# Nanobody variants against an HTH marR-type domain-containing protein

The target was an HTH marR-type domain-containing protein from Actinomycetes.

Target sequence: MTEQDGPELTFLLGLGFQLVLGEFTARVAAAGYPDLRPVHGMVFQILHAQGTTGTELAARLGVTKQAAGQIVDDLERRGYLRREPHPAGGRRKLVVLTDAARRHLMTAGAILHELEAELGDRTGADIPTLRRELSRLVTGLSDGEPPPLRPVW

Starting nanobody, numbered sequentially along the chain: QVQLVESGGGLVQPGGSLRLSCAASGFTFSSNIEIWMGWFRQAPGQGLEAVAAIYWSSGQTYYADSVKGRFTISRDNSKNTLYLQMNSLRAEDTAVYYCAAGLSDISLGLFLGWYWGQGTLVTVSS

The predicted pose of the binder on its target:
């Protein structure tokens, strides 16, 4: 049996991610969030359970403290985050979500769900099987402890 | 496998009440997993709208402005069940209601994704 080699898996993963993320981002923009990027969504995901210090946020994002501070300053200015006194006292601040950020996070979750529900019909792909196999790949390559998702877009 | 199953939808008159349930299975709520559960709805011809959510660990809640004062979200940890008490129902509350859960591994700082139920229909009409 002879078949032309298609793109290697690594390229297919990258292309698939770029295409889906591009459409997701466009839909989020159309839903009233034109100035929010996927990294902002990651910040909101990290903060959803409880606030963190800026240092902890930087570590989880895989960025410098300066980069995390700039993201927090921007999002605070825009009403998505606020800094509050740390419960343990002292001069450190807890970075927390506002209701605007929580509304965004729920809206983005709904948009991603709708988009993913469309993929099978639009492409002919077996999306449930793809998700299972990708989960196996991630788990196997990370020895059950995946690295932090870094903003690479 | 994580599963979310909604129930309690049906036909109700304006001003009436319904209680929706969402049974979660396939994971145990624990100190290493933070769960953000909520209700979304989709009216005919419209996109999904976030209705209410609750943080499993803290019990902190969120409500859309359109339902504040009328809807109450709650949970029962012993049954792994999320509830939505809907009072003073209006025709515009007619929609398919979906339960959803966002899970995170706290120790790894890793978002594990959203899991969705199949939906339950609520119809408010006289």
């Amino acid at each position: 049996m002879t078949e032309q080699d298609g793109p290697e898996l690594t390229f297919l993963l990258g292309l698939g991610f770029q295409l889906v993320l591009g459409e997701f981002t466009a839909r989020v923009a159309a839903a009233g969030y034109p100035d929010l990027r996927p990294v902002h969504g990651m910040v909101f995901q990290i903060l959803h359970a409880q606030g963190t210090t800026g240092t902890e946020l930087a570590a989880r994002l895989g960025v410098t403290k300066q980069a995390a501070g700039q993201i927090v300053d921007d999002l605070e200015r825009r009403g998505y985050l606020r800094r509050e006194p740390h419960p343990a006292g002292g001069r450190r601040k807890l970075v927390v979500l506002t209701d605007a950020a929580r509304r965004h996070l729920m809206t983005a979750g709904a948009i991603l769900h709708e988009l993913e529900a469309e993929l099978g019909d639009r492409t002919g792909a077996d999306i449930p099987t793809l998700r299972r196999e990708l989960s196996r790949l991630v788990t196997g390559l990370s020895d059950g402890e995946p690295p932090p998702l870094r903003p690479v877009w | 496998q994580v599963q979310l199953v909604e129930s309690g939808g049906g036909l109700v008159q304006p001003g009436g009440s319904l209680r929706l349930s969402c049974a979660a299975s396939g994971f145990t709520f624990s100190s290493n997993i933070e769960i953000w559960m909520g209700w979304f709805r989709q009216a005919p011809g419209q996109g999904l709208e976030a209705v209410a959510a609750i943080y499993w660990s803290s019990g902190q809640t969120y409500y859309a402005d359109s339902v504040k004062g009328r809807f109450t979200i709650s949970r029962d940890n012993s049954k792994n069940t999320l509830y939505l008490q809907m009072n003073s129902l209006r025709a515009e509350d007619t929609a398919v209601y979906y339960c959803a859960a966002g899970l995170s591994d706290i120790s790894l700082g890793l978002f594990l994704g959203w899991y969705w139920g199949q939906g339950t229909l609520v119809t408010v009409s006289s």

All structures and binding effects here came from computation, not measurement.

## Trial 1

I to T at position 106 was predicted to be neutral for binding, relative to the starting design. In the binder's CDR3, I106 had only grazed target R60, and threonine just brushed target A49 and Q50. Neither side chain appeared to contribute much, and the starting design remained the current lead.

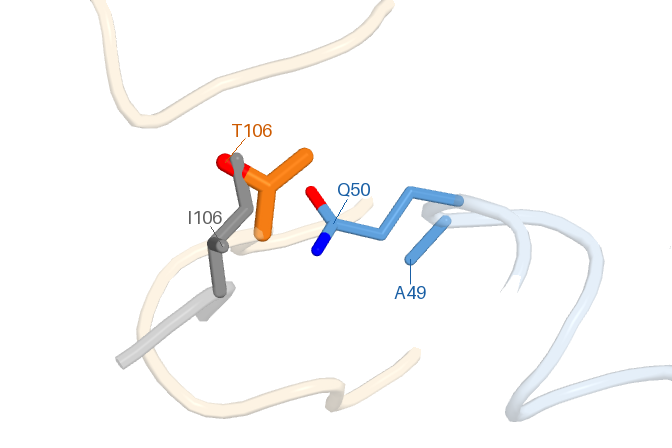
I to T at position 106 near target A49 and Q50, with the old side chain gray, the new one orange and target residues blue. The close-ups each come from a single predicted structure, whose polar contacts are dashed; the text goes by what most predictions agree on, which may be fewer bonds.

## Trial 2

Applied to the current lead, L to D at position 108, L to K at position 110 and W to M at position 114 strongly disfavored predicted binding. In CDR3, L108 had lacked a steady contact, L110 had skimmed target P146 and P147, and W114 had rested on target G109. The variant could not be placed reliably. Glycine leaves room on a helix for a flat ring, so losing tryptophan was a plausible cause, though not an isolated one.

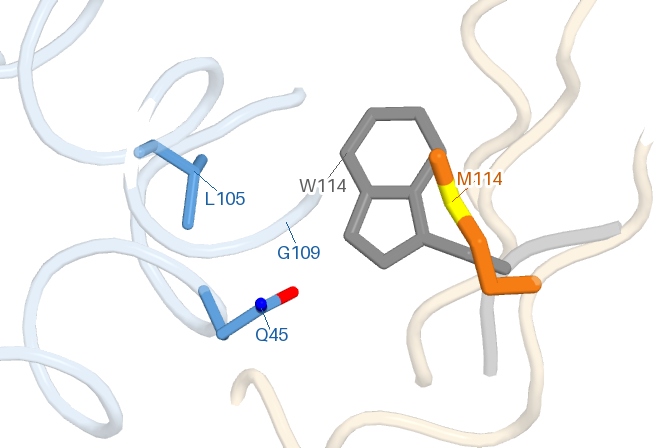
W to M at position 114, with the variant overlaid on the earlier pose, near target Q45, L105 and G109.

## Trial 3

Taken alone, W to V at position 36 gave a variant expected to bind about as tightly as the current lead. W36 in CDR1 had packed against target H48, L105 and M106, whereas valine reached only H48. The large ring therefore seemed dispensable, but the substitution was not kept.

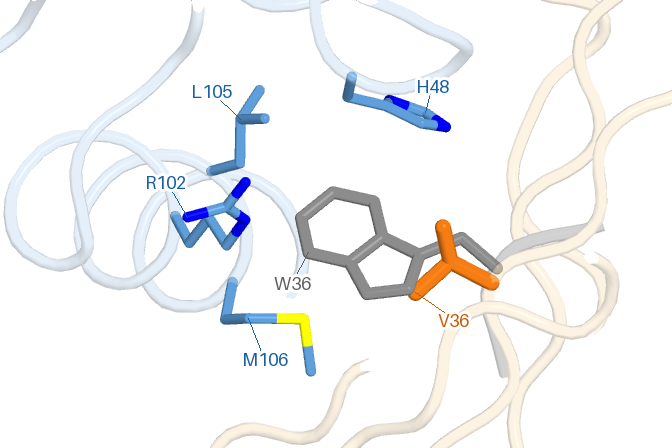
W to V at position 36, with target H48, R102, L105 and M106.

## Trial 4

With E to T at position 34, Q to N at position 60 and I to T at position 106, the modelled variant seemed to bind more strongly than the current lead. In CDR2, Q60 had scarcely reached target R102, while the shorter N60 hydrogen-bonded to target D99. Binder position 34 gave up its packing against target A49, and T106 took up contact there. Binder W114 gained target L112, and binder W36 lost target L105.

The new amide-to-carboxylate bond may have helped, but the substitutions were not separated. All three were carried forward.

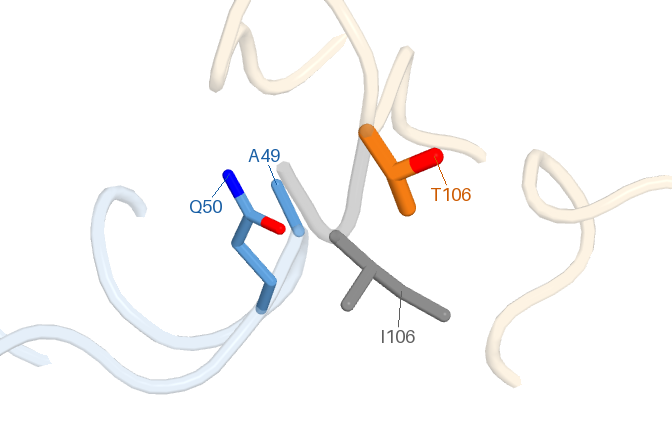
I to T at position 106, with the old binder overlaid on the new pose, near target A49 and Q50.

## Trial 5

A variant with Y to A at position 55 and N to S at position 60 was built from the current lead, and was the weaker predicted binder. Y55 in CDR2 had lain against target D99, R102 and M106, but alanine merely grazed target H48. Serine lost the hydrogen bond from binder N60 to D99. The pose shifted, and new contacts from binder W36 and L48 apparently did not make up for the shortened side chains. The lead was unchanged.

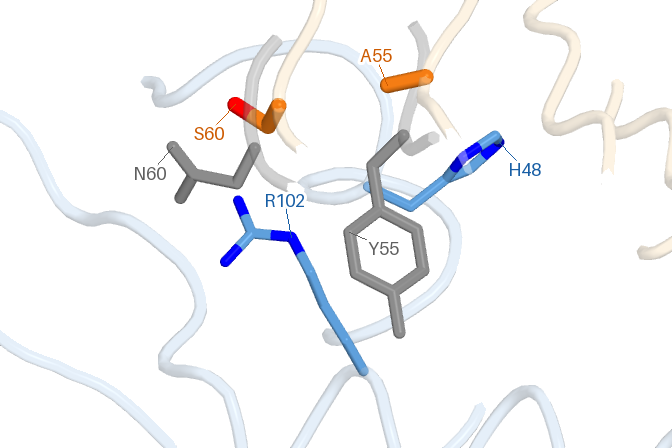
Y to A at position 55 and N to S at position 60, with the old binder overlaid on the new pose, near target H48 and R102.

## Trial 6

The complex with W to T at position 36 was predicted to be tighter than that of the current lead. Binder W36 had leaned on target M106, whereas threonine hydrogen-bonded to target H48. Binder W114 exchanged target L112 for M106, and binder S104 gained a hydrogen bond to the backbone of target A49.

Similarly sized valine had been neutral, which suggested that the hydroxyl mattered, although valine was tried in an earlier background. This variant became the current lead.

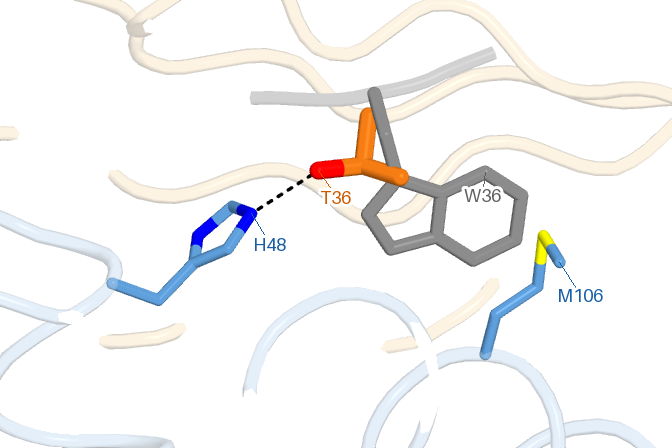
W to T at position 36, with target H48 and M106.

## Trial 7

S to T at position 104 was computed to be highly detrimental to binding, relative to the current lead. S104 in CDR3 had nestled against target H48 and A49, hydrogen-bonding to the histidine and to the alanine backbone. Threonine kept only a faint contact with A49, and binder S58 lost its bond to target D99. Since both side chains carry a hydroxyl, the added methyl probably did not fit. Serine stayed.

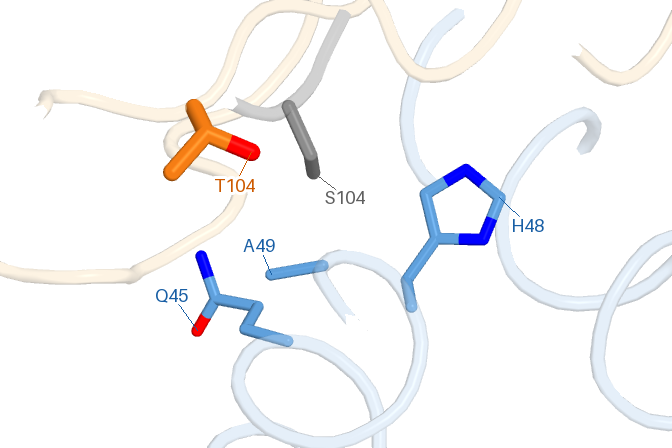
S to T at position 104, with target Q45, H48 and A49.

## Trial 8

Applied to the current lead, T to V at position 106 and L to D at position 108 were predicted to favor binding. Binder T106 had made a backbone hydrogen bond to target Q50, while valine only skimmed target A49 and Q50. Binder L108 had no steady partner, and aspartate came just within reach of target R60. Binder T34 gained packing on A49, as binder S104 lost its bond to that residue's backbone.

Attraction between aspartate and arginine may have contributed, but the contacts did not clearly explain the gain. Both substitutions were carried forward.

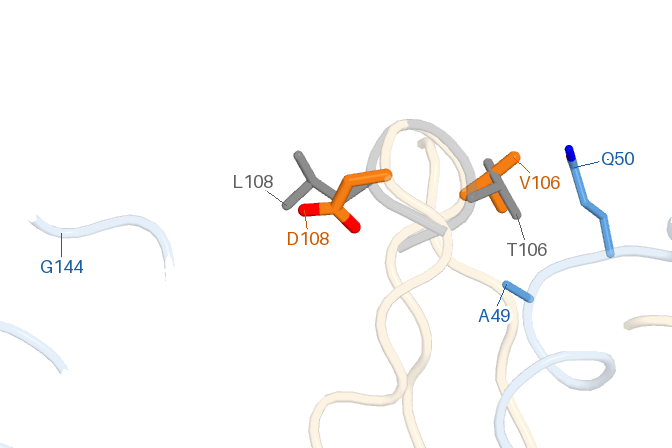
T to V at position 106 and L to D at position 108, with target A49, Q50 and G144.

## Trial 9

Taken together, G to K at position 102 and L to I at position 110 gave a variant expected to bind less tightly than the current lead. In CDR3, G102 had hardly met target H48, whereas lysine packed against it and hydrogen-bonded to target Q45. However, isoleucine lost leucine's contact with target P148, and binder Y55, S58 and N60 all lost their hold on target D99. Those losses seemingly outweighed the gains, and neither substitution was kept.

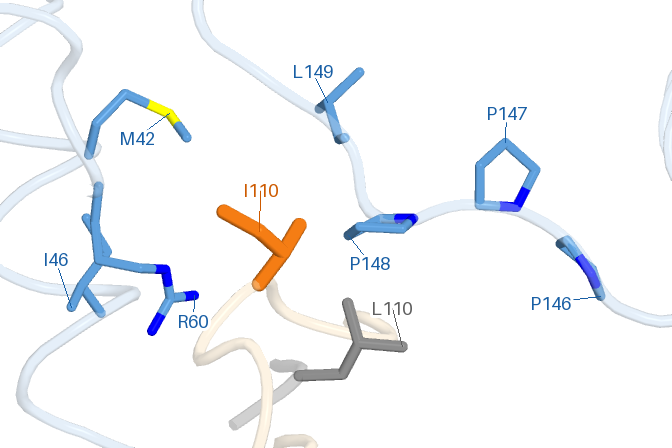
L to I at position 110, with target residues including P146, P147 and P148.

## Trial 10

With Y to E at position 55, Y to E at position 62 and D to T at position 105, the modelled variant seemed to bind far less strongly than the current lead. Binder Y55 had covered target D99 and R102, binder Y62 had covered target R103 and M106, and binder D105 had only brushed target A49. No dependable pose emerged. Despite the nearby arginines, glutamates were probably poor replacements for aromatic packing, and D99 may have repelled one. The lead stood.

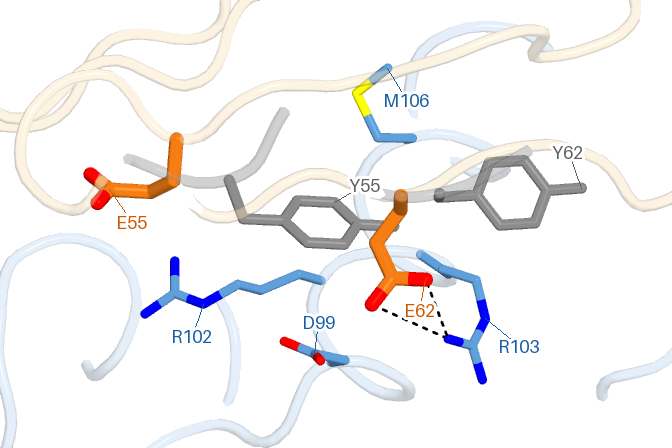
Y to E at positions 55 and 62, with target D99, R102, R103 and M106.

## Trial 11

A variant with T to R at position 34, I to T at position 35 and Y to K at position 62 was built from the current lead, and was by far the weaker predicted binder. Binder R34 still touched target A49 but lost threonine's bond to its backbone and packing on target H48. Binder position 35 grazed H48 as before. Binder K62 lost tyrosine's contact with target M106 and set a positive charge beside target R103, which was probably repulsive. The variant was dropped.

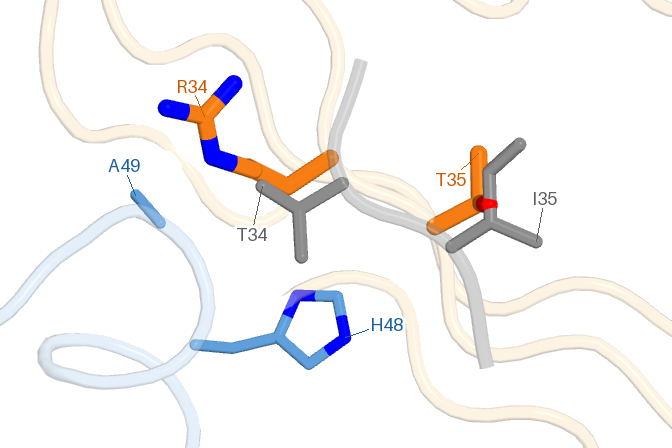
T to R at position 34 and I to T at position 35, with target H48 and A49.

## Trial 12

The complex with S to T at position 104 and V to L at position 106 was predicted to be much looser than that of the current lead. Binder S104 had hydrogen-bonded to target H48 and packed against H48 and A49, while binder V106 had lightly touched target A49 and Q50. The new pose was too uncertain to interpret. Given trial 7, threonine was the likelier cause. Neither substitution was retained.

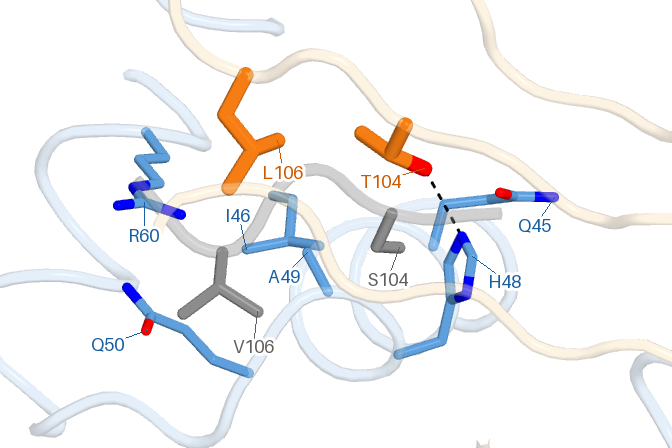
S to T at position 104 and V to L at position 106, with target residues including H48, A49 and Q50.

## Trial 13

S to Y at position 57, L to V at position 110 and F to N at position 111 were together computed to be very detrimental to binding, relative to the current lead. Binder S57 had hydrogen-bonded to target R102. In CDR3, L110 had rested on target P148, and F111 on target Q45, H48 and L105. The variant had no reliable placement, so lost hydrophobic surface and crowding by tyrosine remained only possible explanations. The lead was unchanged.

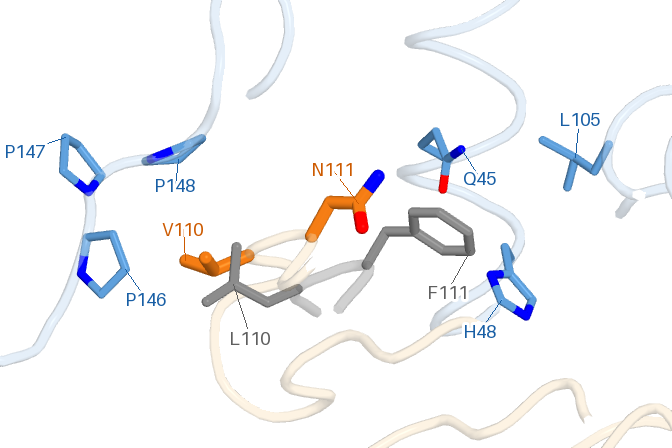
F to N at position 111 and L to V at position 110, with target residues including Q45, H48, L105 and P148.

## Trial 14

Applied to the current lead, T to H at position 36, S to T at position 57 and F to I at position 111 heavily disfavored predicted binding. The replaced threonine had bonded to target H48, the serine had bonded to target R102, and the phenylalanine had spanned target Q45, H48 and L105. No trustworthy pose was obtained. Bulkier polar residues may have spoiled the hydrogen bonds, or isoleucine may have lacked the ring's reach. None was kept.

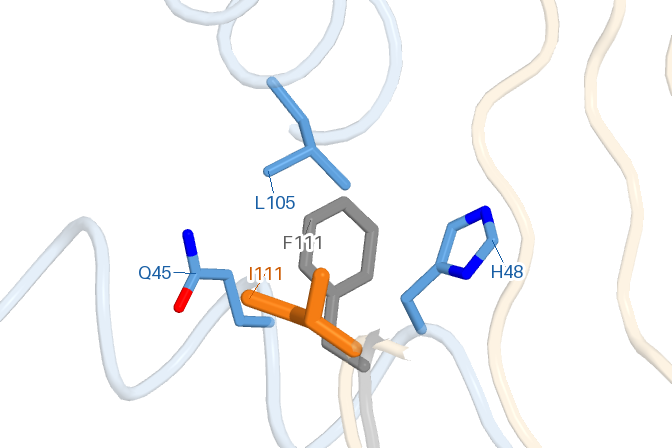
F to I at position 111, with the variant overlaid on the earlier pose, near target Q45, H48 and L105.

## Trial 15

Taken alone, Y to W at position 55 gave a variant expected to bind far less tightly than the current lead. Tryptophan kept tyrosine's contact with target R102 but traded target D99 for H48. The pose shifted, and binder I35 replaced T34 against target H48 and A49, at the cost of the hydrogen bond to the A49 backbone. The larger ring apparently pushed the binder out of register, and tyrosine stayed.

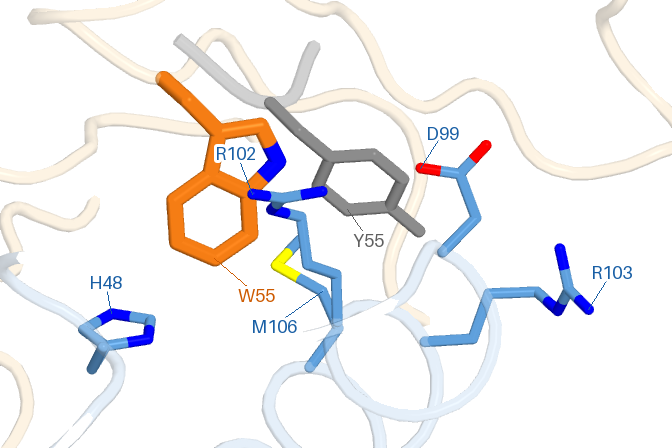
Y to W at position 55, with target H48, D99, R102, R103 and M106.

## Trial 16

With I to T at position 35, D to L at position 108 and F to S at position 111, the modelled variant seemed to bind much less strongly than the current lead. Binder position 35 still grazed target H48, and position 108 brushed target E145 instead of R60. Binder S111 hydrogen-bonded to target Q45 but gave up the ring's packing, while binder S57 and S58 lost their bonds to target R102 and D99. Losing the ring plausibly mattered, as might losing the charge. The variant was set aside.

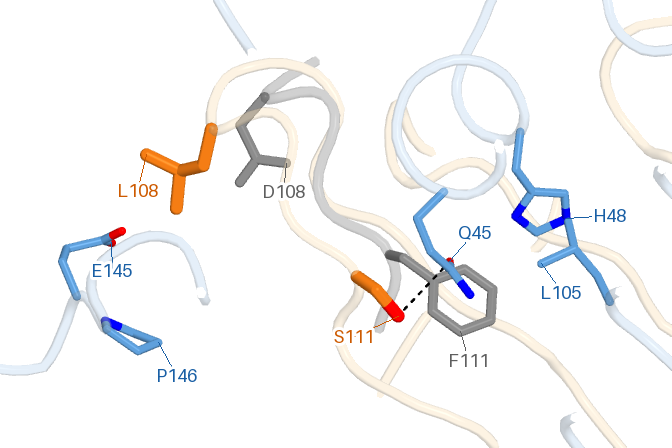
F to S at position 111 and D to L at position 108, with target Q45, H48, L105, E145 and P146.

## The resulting design and the target's preferences

The best design came from trial 8 and was predicted to bind far better than the start. It carried E to T at position 34, W to T at position 36, Q to N at position 60, I to V at position 106 and L to D at position 108.

Final sequence: QVQLVESGGGLVQPGGSLRLSCAASGFTFSSNITITMGWFRQAPGQGLEAVAAIYWSSGNTYYADSVKGRFTISRDNSKNTLYLQMNSLRAEDTAVYYCAAGLSDVSDGLFLGWYWGQGTLVTVSS

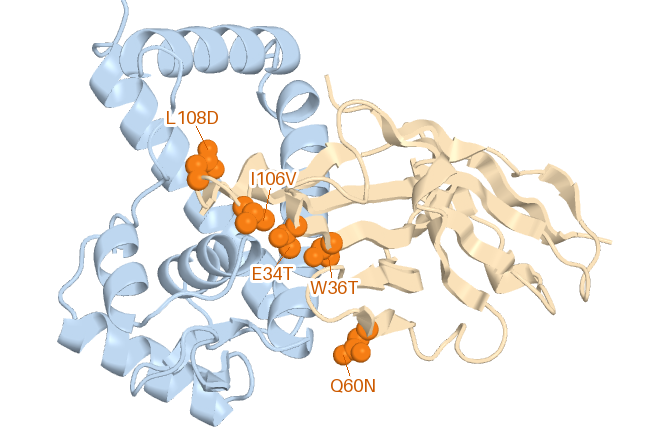
The whole final complex, with the target pale blue, the binder pale orange and side chains that differ from the start as orange spheres.

Around target H48 and A49, the predictions favored small hydroxyl side chains at binder T34, T36 and S104, with single substitutions supporting the last two. At target D99 and R102, they favored short hydrogen-bonding partners, binder S57, S58 and N60, beside the ring of Y55.

Aromatic and hydrophobic packing carried much of the rest. Binder Y62 lay on target R103 and M106, F111 on target Q45, H48 and L105, W114 on target L105, M106 and G109, and L110 on target P148. Every variant replacing one of these fared worse, though always alongside other substitutions. Framework F40, L48 and W116 surrounded target A110 and were never varied.

The predictions argued against extra bulk at binder position 104, a larger ring at 55 and, less certainly, charged replacements for either tyrosine or loss of the ring at 111. They favored keeping CDR2 seated on target D99 and R102, since new contacts elsewhere did not rescue variants that loosened that hold.